# Side-chain determinants of a modelled minibinder interface on a response regulator transcription factor

## The target surface and the starting design

The surface covered by the binder is a shallow, mixed one: exposed hydrophobic side chains on one helix lie beside a strand carrying an acid, a second helix rich in arginine, and loops with accessible backbone. It belongs to a response regulator transcription factor from the Bacteroidota/Chlorobiota group, and the sequence used may be a single domain of that protein. The binder was a 68-residue helical minibinder. All structures and outcomes described here were computed, not measured, and whether any design binds is unknown.

Target sequence: MKILLAEDDALTTQSLTYFLKAKNYEILHAKDGEAALRFLKTDVFDLIITDLNMPKIGGMELIHIIRNDLGLETPVIVLTASGIEQTELDAFAMGASEFISKPFSPSVLNTRIQRLVPIS

Starting design: SAEEVIREIEEFMRELKEKGLIELYRFIKRSFKTLKRHPRVTKNEKVLRAFLERVRRQARRRLKKLQQ

The predicted pose of the binder on its target:
Amino acid sequence: MKILLAEDDALTTQSLTYFLKAKNYEILHAKDGEAALRFLKTDVFDLIITDLNMPKIGGMELIHIIRNDLGLETPVIVLTASGIEQTELDAFAMGASEFISKPFSPSVLNTRIQRLVPIS
Amino acid sequence: SAEEVIREIEEFMRELKEKGLIELYRFIKRSFKTLKRHPRVTKNEKVLRAFLERVRRQARRRLKKLQQ
Repeated sequence: MKILLAEDDALTTQSLTYFLKAKNYEILHAKDGEAALRFLKTDVFDLIITDLNMPKIGGMELIHIIRNDLGLETPVIVLTASGIEQTELDAFAMGASEFISKPFSPSVLNTRIQRLVPIS
Repeated sequence: SAEEVIREIEEFMRELKEKGLIELYRFIKRSFKTLKRHPRVTKNEKVLRAFLERVRRQARRRLKKLQQ
């Protein structure tokens, strides 16, 4: 499974990459939405994990581009500290597949990954 | 109502399966199952209708490719 992780926080990135690699997932990290888009134009991913608050291109705009400009149906998990009810609803309306508020356990994240991208 | 949109989504998924769009059906089924785990979403007609419109657009794109 190849995962694009769009996250600007270095500690979150380090923790998630370590955990997900221990599950034998392949991770490419984008420090912002602009880098994430460059990866999406050149690589194929099974899952996208994105924060909403990132420099340059934020997560909401990234989801919009993925769904409407690139026409990709790749599952998108939103991980964000901005987890108020309206933000959650807006993310799903934009095309997010799952929404997880920070702080969260990595095991909860992996359970949600397995629901979205089942390994048969 | 949100319940009505849920029924429209389920009917649309049935239509995809009947048309032989099995991979799209499976993808949408998984996405919808995940969406339904969020109680605020399953009670929000606007979000559910946005989901339905997006999956309808996906199906139209897939059908156009099959016609080529």

On the target, L89, F92 and A93 supply much of the hydrophobic surface, with the acids E85 and E88 on the same helix. E98 and F99 lie on the neighbouring strand, and R112, R115 and L116 on another helix. R67 and N68 border a loop that runs through G71 and E73 to P75, while S97 sits in a separate loop. The starting design was not placed on this surface with confidence, so its own contacts could not be described. Each mutant below was compared with the working design, meaning the best design up to that point.

## Binder helices 2 and 4 beside R67, E73 and S97

The first mutant carried R60E in binder helix 4. The replacement was predicted to be tolerated, with no real difference from the starting design. It reversed a charge, but neither version was modelled in a dependable position, so the contacts offer no explanation. The working design kept R60.

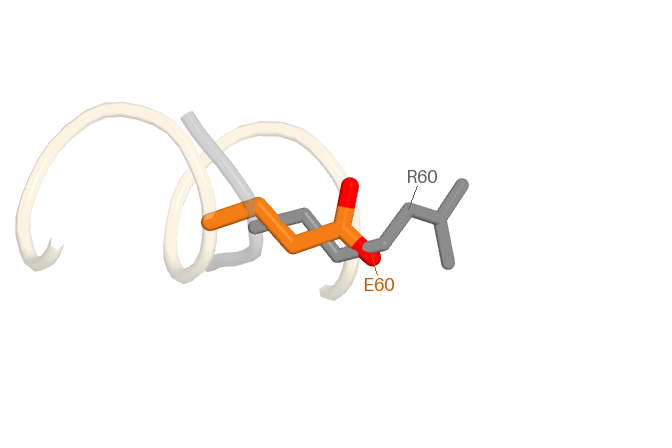
Close-up of R60E, old side chain gray and new one orange, with no target residue close enough to be drawn. Here and below, any dashes link polar atoms that lie close in one sampled model; the text counts only contacts that most of the models share.

The second mutant combined S31D in helix 2 with Q58R in helix 4, and the pair was predicted to be advantageous. D31 was modelled against the target's S97, with a hydrogen bond to it. R58 formed a salt bridge with the target's E73, although it also lay near the like-charged R67. Opposite charges at E73 plausibly helped, but this mutant alone could not divide the credit. Both replacements entered the working design.

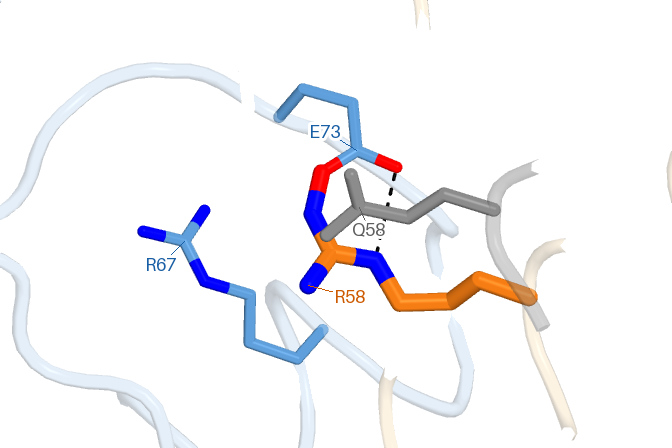
Close-up of Q58R with the target's R67 and E73.

D31S then returned position 31 to serine while leaving R58 in place. This was predicted to be damaging. The aspartate's contact and hydrogen bond with the target's S97 were no longer modelled with confidence. Serine is polar but uncharged, so the loss of the acid's negative charge may have mattered, particularly with R67 nearby. D31 was retained, and the comparison showed that it contributed to the prediction in the presence of R58.

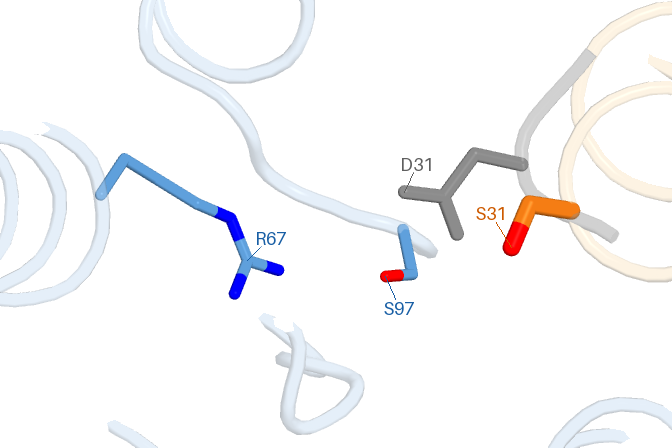
Close-up of D31S with the target's R67 and S97.

The next mutant, R30E, reversed the charge one residue earlier in helix 2, and it too was predicted to be damaging. In the working design, R30 lay against the target's P75 and L116 and hydrogen-bonded to the backbone of E73, despite the nearby positive charge of R67. None of this was confidently recovered with glutamate. The shorter acid probably could not replace the arginine's combination of reach and hydrogen bonding. R30 stayed.

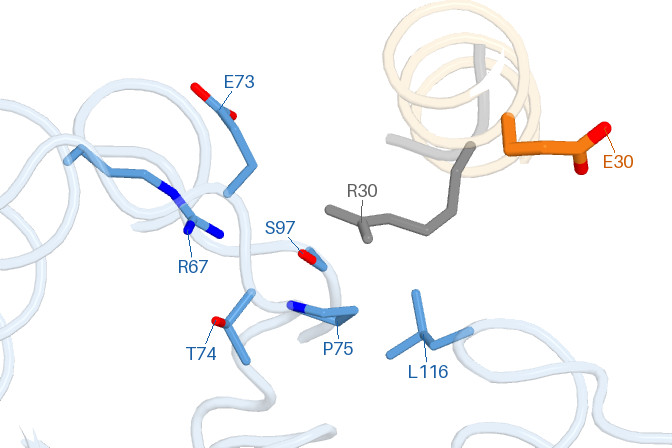
Close-up of R30E with the target's R67, E73, T74, P75, S97 and L116.

## The hydrophobic surface of L89, F92 and A93

One mutant joined D31Y in helix 2 to V47L in helix 4. The pair was predicted to be strongly damaging. Before the change, D31 hydrogen-bonded to the target's S97, and V47 rested against L89, F92 and A93. Neither new side chain had a reliable modelled position. Tyrosine removed the negative charge at position 31, a likely contributor given the result with D31S, but the share due to leucine at position 47 could not be separated. The working design was unchanged.

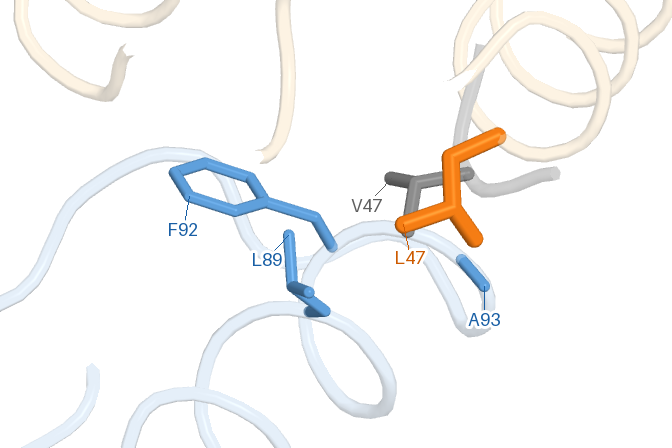
Close-up of V47L with the target's L89, F92 and A93.

V47Y tested the second of those positions alone. It was predicted to be damaging. Valine had been in contact with the target's L89, F92 and A93, and the tyrosine mutant gave no dependable arrangement in its place. Although an aromatic ring can suit a hydrophobic surface, tyrosine is much larger than valine and was probably too bulky for the space. V47 was kept.

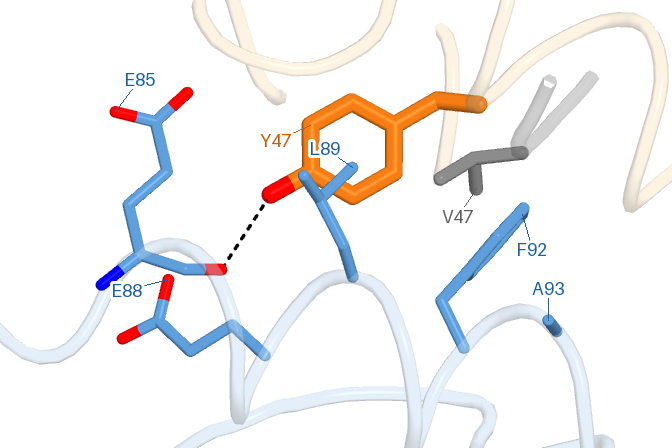
Close-up of V47Y with the target's E85, E88, L89, F92 and A93.

## Binder helix 2 facing F92 and R115

L24Y and R37L were introduced together, both in helix 2, and the double mutant was predicted to be damaging. L24 had made only marginal contact with the target's E73. R37 lay along the target's R115, where two positive charges came close. Removing one of those charges might have been expected to help, yet the pair ranked lower and its contacts could not be placed. The available contacts do not explain the result or show which replacement was responsible, and both original residues remained.

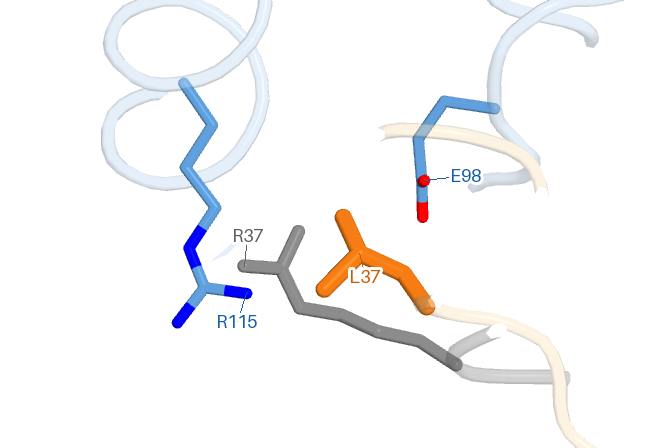
Close-up of R37L with the target's E98 and R115.

L35M, also in helix 2, exchanged one hydrophobic side chain for another. It was predicted to be advantageous. L35 had no lasting contact with the target, whereas M35 lay against F92. The neighbouring T34 also gained contact with the target's S97. Methionine's longer, more flexible side chain probably reached the aromatic surface better than leucine did. M35 was carried forward.

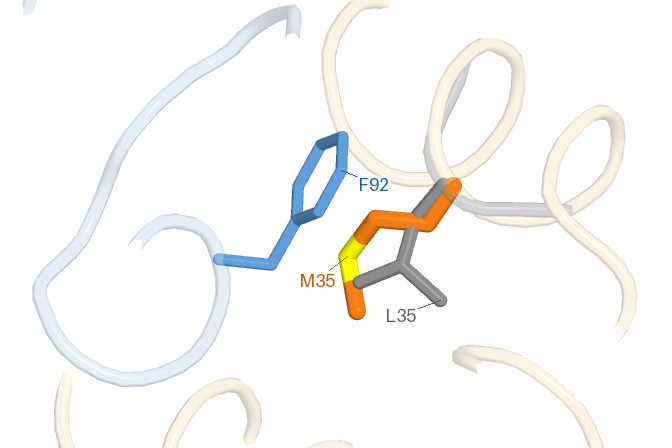
Close-up of L35M with the target's F92.

A2S in helix 1 was paired with a second test of D31S, now with M35 present. Together they were predicted to be strongly damaging. A2 had no lasting contact with the target, while D31 still hydrogen-bonded to S97, an interaction not confidently modelled in the mutant. The earlier D31S result makes loss of the acid a likely contributor, but the effect of A2S was not isolated. Neither replacement was kept.

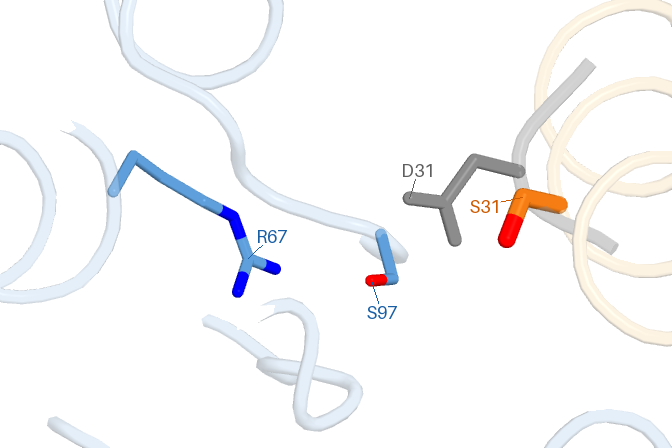
Close-up of D31S with the target's R67 and S97.

## The binder loop near E88 and E98

H38R changed the loop after helix 2, and the replacement was predicted to be advantageous. H38 already touched the target's F92 and hydrogen-bonded to E88 and E98. R38 kept the contact with F92, formed salt bridges with both acids, and added a hydrogen bond to the backbone of F99. Arginine's firm positive charge probably suited the two acids better than histidine, even with the target's R112 close by. R38 joined the working design.

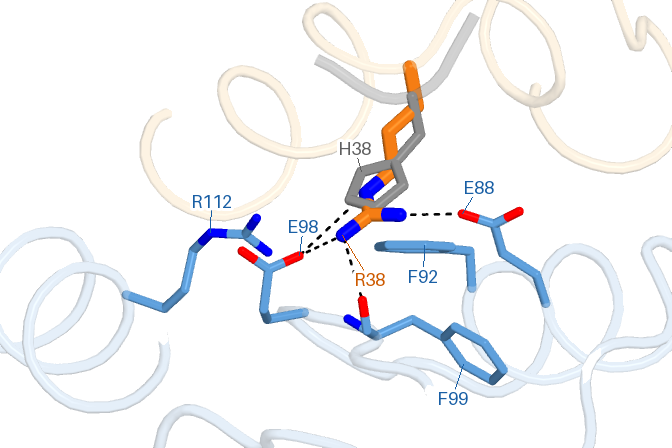
Close-up of H38R with the target's E88, F92, E98, F99 and R112.

R30K and R38K then replaced two interface arginines with lysine. The double mutant was predicted to be strongly damaging. R30 had bridged the region of the target's E73, P75 and L116, while R38 engaged E88, E98, F92 and F99. Lysine preserves positive charge but lacks arginine's broad, flat end group and its capacity for several hydrogen bonds. That difference may explain the drop, though the two positions were not tested separately. Both arginines stayed.

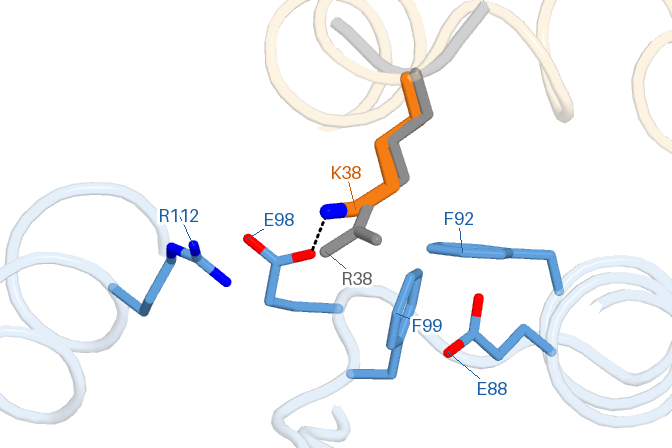
Close-up of R38K with the target's E88, F92, E98, F99 and R112.

E23R and T34S, both in helix 2, were introduced together and predicted to be advantageous. Position 23 had no lasting target contact before or after its charge reversal. T34 had touched the target's F92, S97 and E98 and hydrogen-bonded to the backbone of S97. S34 kept that hydrogen bond and gained one to E98, while the other contacts receded. The smaller serine may have eased the fit, but the gain cannot be assigned to either replacement. Both were carried forward.

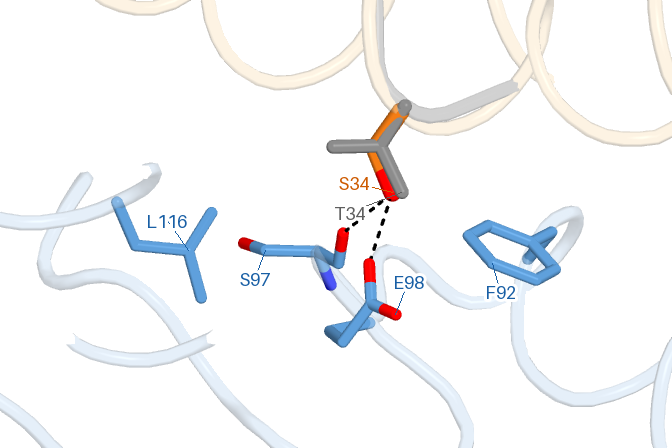
Close-up of T34S with the target's F92, S97, E98 and L116.

## Binder helices 2 and 4 between E73 and L89

L24V was combined with V47A, and the pair was predicted to be strongly damaging. V47 had touched the target's L89, F92 and A93, but A47 reached only L89. Elsewhere, R58 lost contact with G71, and R61 lost a hydrogen bond to the backbone of N68. New contacts, including R38 with F99 and V41 with L89, did not offset the predicted loss. Alanine was probably too small to fill the space used by valine. The working design retained L24 and V47.

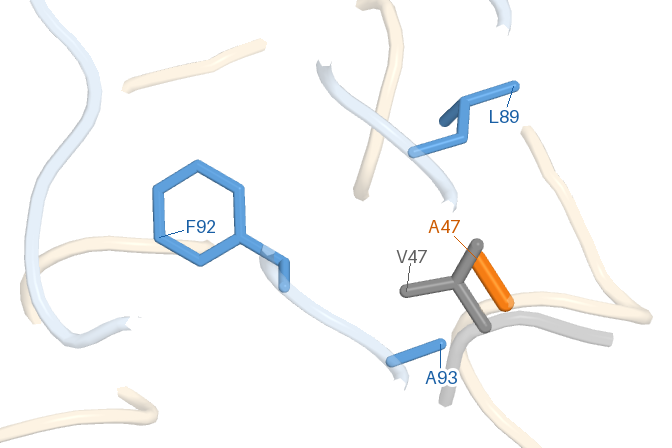
Close-up of V47A with the target's L89, F92 and A93.

L24V was next examined alone, and it was predicted to be tolerated, ranking level with the working design. The slight contact between L24 and the target's E73 disappeared. R61 again lost its hydrogen bond to the backbone of N68, while R54 gained contact with G95. Valine is only a little smaller than leucine, consistent with a minor effect here. The comparison also placed most of the preceding drop on V47A, at least when L24V was present. L24 was kept.

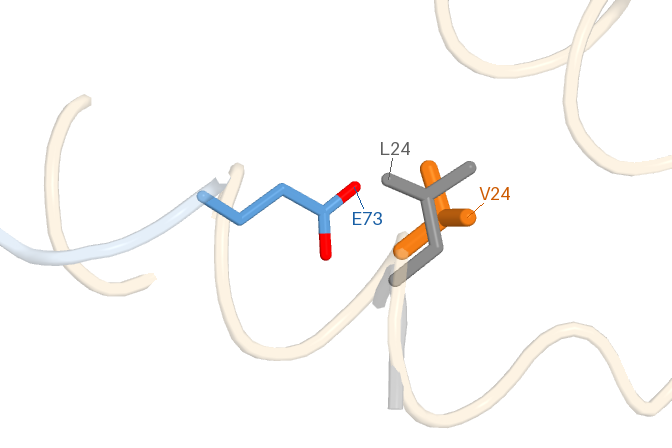
Close-up of L24V with the target's E73.

D31H in helix 2 was paired with R57K in helix 4. This mutant was predicted to be strongly damaging. D31 had hydrogen-bonded to the target's S97, and R57 to N68, but neither replacement had a trustworthy modelled position. Histidine lacks aspartate's negative charge, which may again have been costly. The contribution of lysine at position 57 remained unresolved, and neither change was adopted.

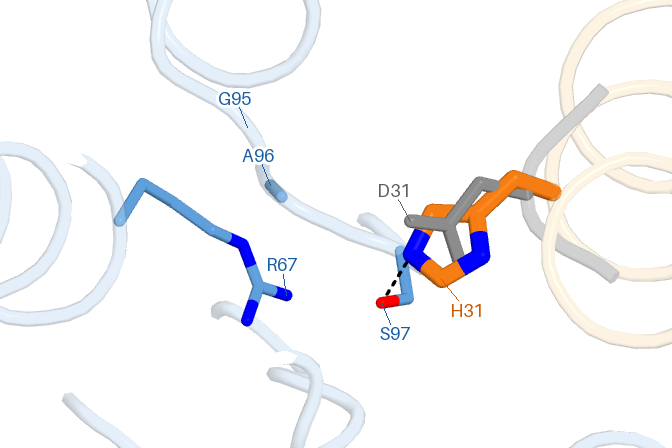
Close-up of D31H with the target's R67, G95, A96 and S97.

F27G removed an entire aromatic side chain from helix 2. The replacement was predicted to be advantageous. F27 had rested against the target's E73, and glycine left only a trace of that contact. R30 gained a hydrogen bond to S97, V41 moved from F92 to L89, and R54 reached M94, while N44 lost L89 and V47 lost F92. A bulky hydrophobic ring was perhaps a poor partner for the charged E73, but the mixed contact changes do not fully explain the gain. G27 entered the working design.

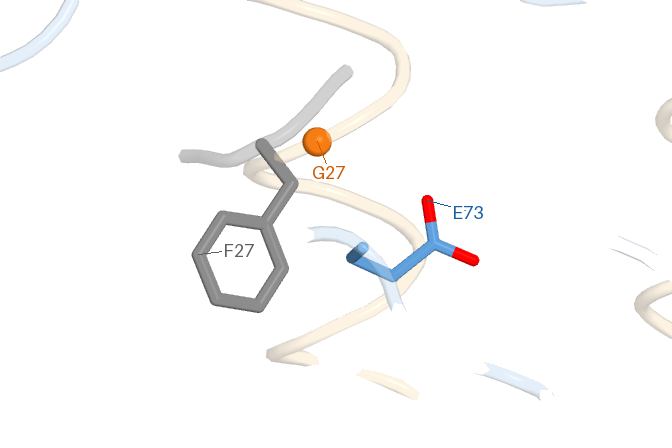
Close-up of F27G with the target's E73.

L24V was then repeated with G27 present, and this time it was predicted to be strongly damaging. Both leucine and valine made only slight contact with the target's E73. The one listed loss was the hydrogen bond from R62 to the backbone of G71. That loss may have contributed, but it seems a thin explanation for so large a drop. The contrast with the earlier L24V result shows that tolerance at this position depended on the surrounding design. L24 remained.

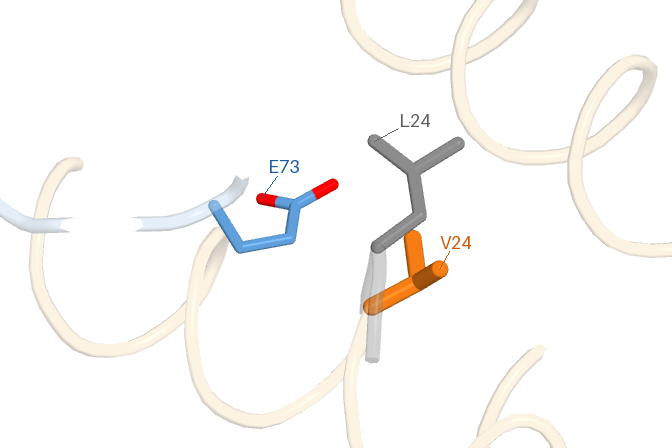
Close-up of L24V with the target's E73.

## The assembled interface

The best design overall was the F27G mutant, which also carried E23R, S31D, T34S, L35M, H38R and Q58R. It was predicted to be far better than the starting design, with a confidently modelled interface.

Final design: SAEEVIREIEEFMRELKEKGLIRLYRGIKRDFKSMKRRPRVTKNEKVLRAFLERVRRRARRRLKKLQQ

In this model, D31 formed a salt bridge with the target's R67 as well as its hydrogen bond to S97. R58 and R62 both paired with E73, R37 with E98, and R38 with E88 and E98. M35 covered F92, while V41 and V47 lay against L89.

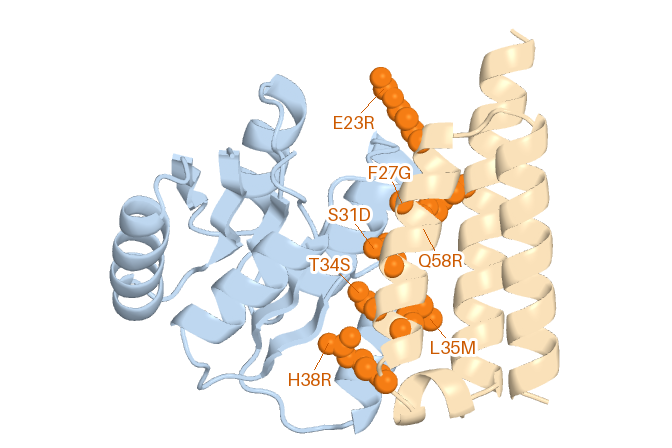
The whole final complex, target pale blue and binder pale orange, with the side chains that differ from the start as orange spheres.

## What this surface asks of a binder

The predictions favor an acid at binder position 31, facing the target's S97 and R67. Serine was unfavorable there alone, and tyrosine and histidine were unfavorable in combinations. They also favor arginine at position 30, beside E73, P75 and L116, where glutamate scored worse. Arginine at position 38 suits the acids E88 and E98 and was preferred to histidine. Lysine at positions 30 and 38 is best avoided as a pair, since the separate effects are unknown.

Against the hydrophobic surface, the predictions favor a side chain of valine's size at position 47. Tyrosine appeared too large and alanine too small, while leucine was tried only alongside D31Y. Methionine at position 35 is favored over leucine for reaching F92.

R58 is a reasonable partner for E73, but its gain arrived together with D31. Serine at position 34 is supported only together with R23. Glycine at position 27 was favored over phenylalanine, and with it in place leucine should be kept at position 24. Broadly, this target calls for arginines matched to its acids, an aspartate near R67 and S97, and modestly sized hydrophobic side chains over L89 and F92. Changes that discard those charges or misjudge that space are the ones to avoid.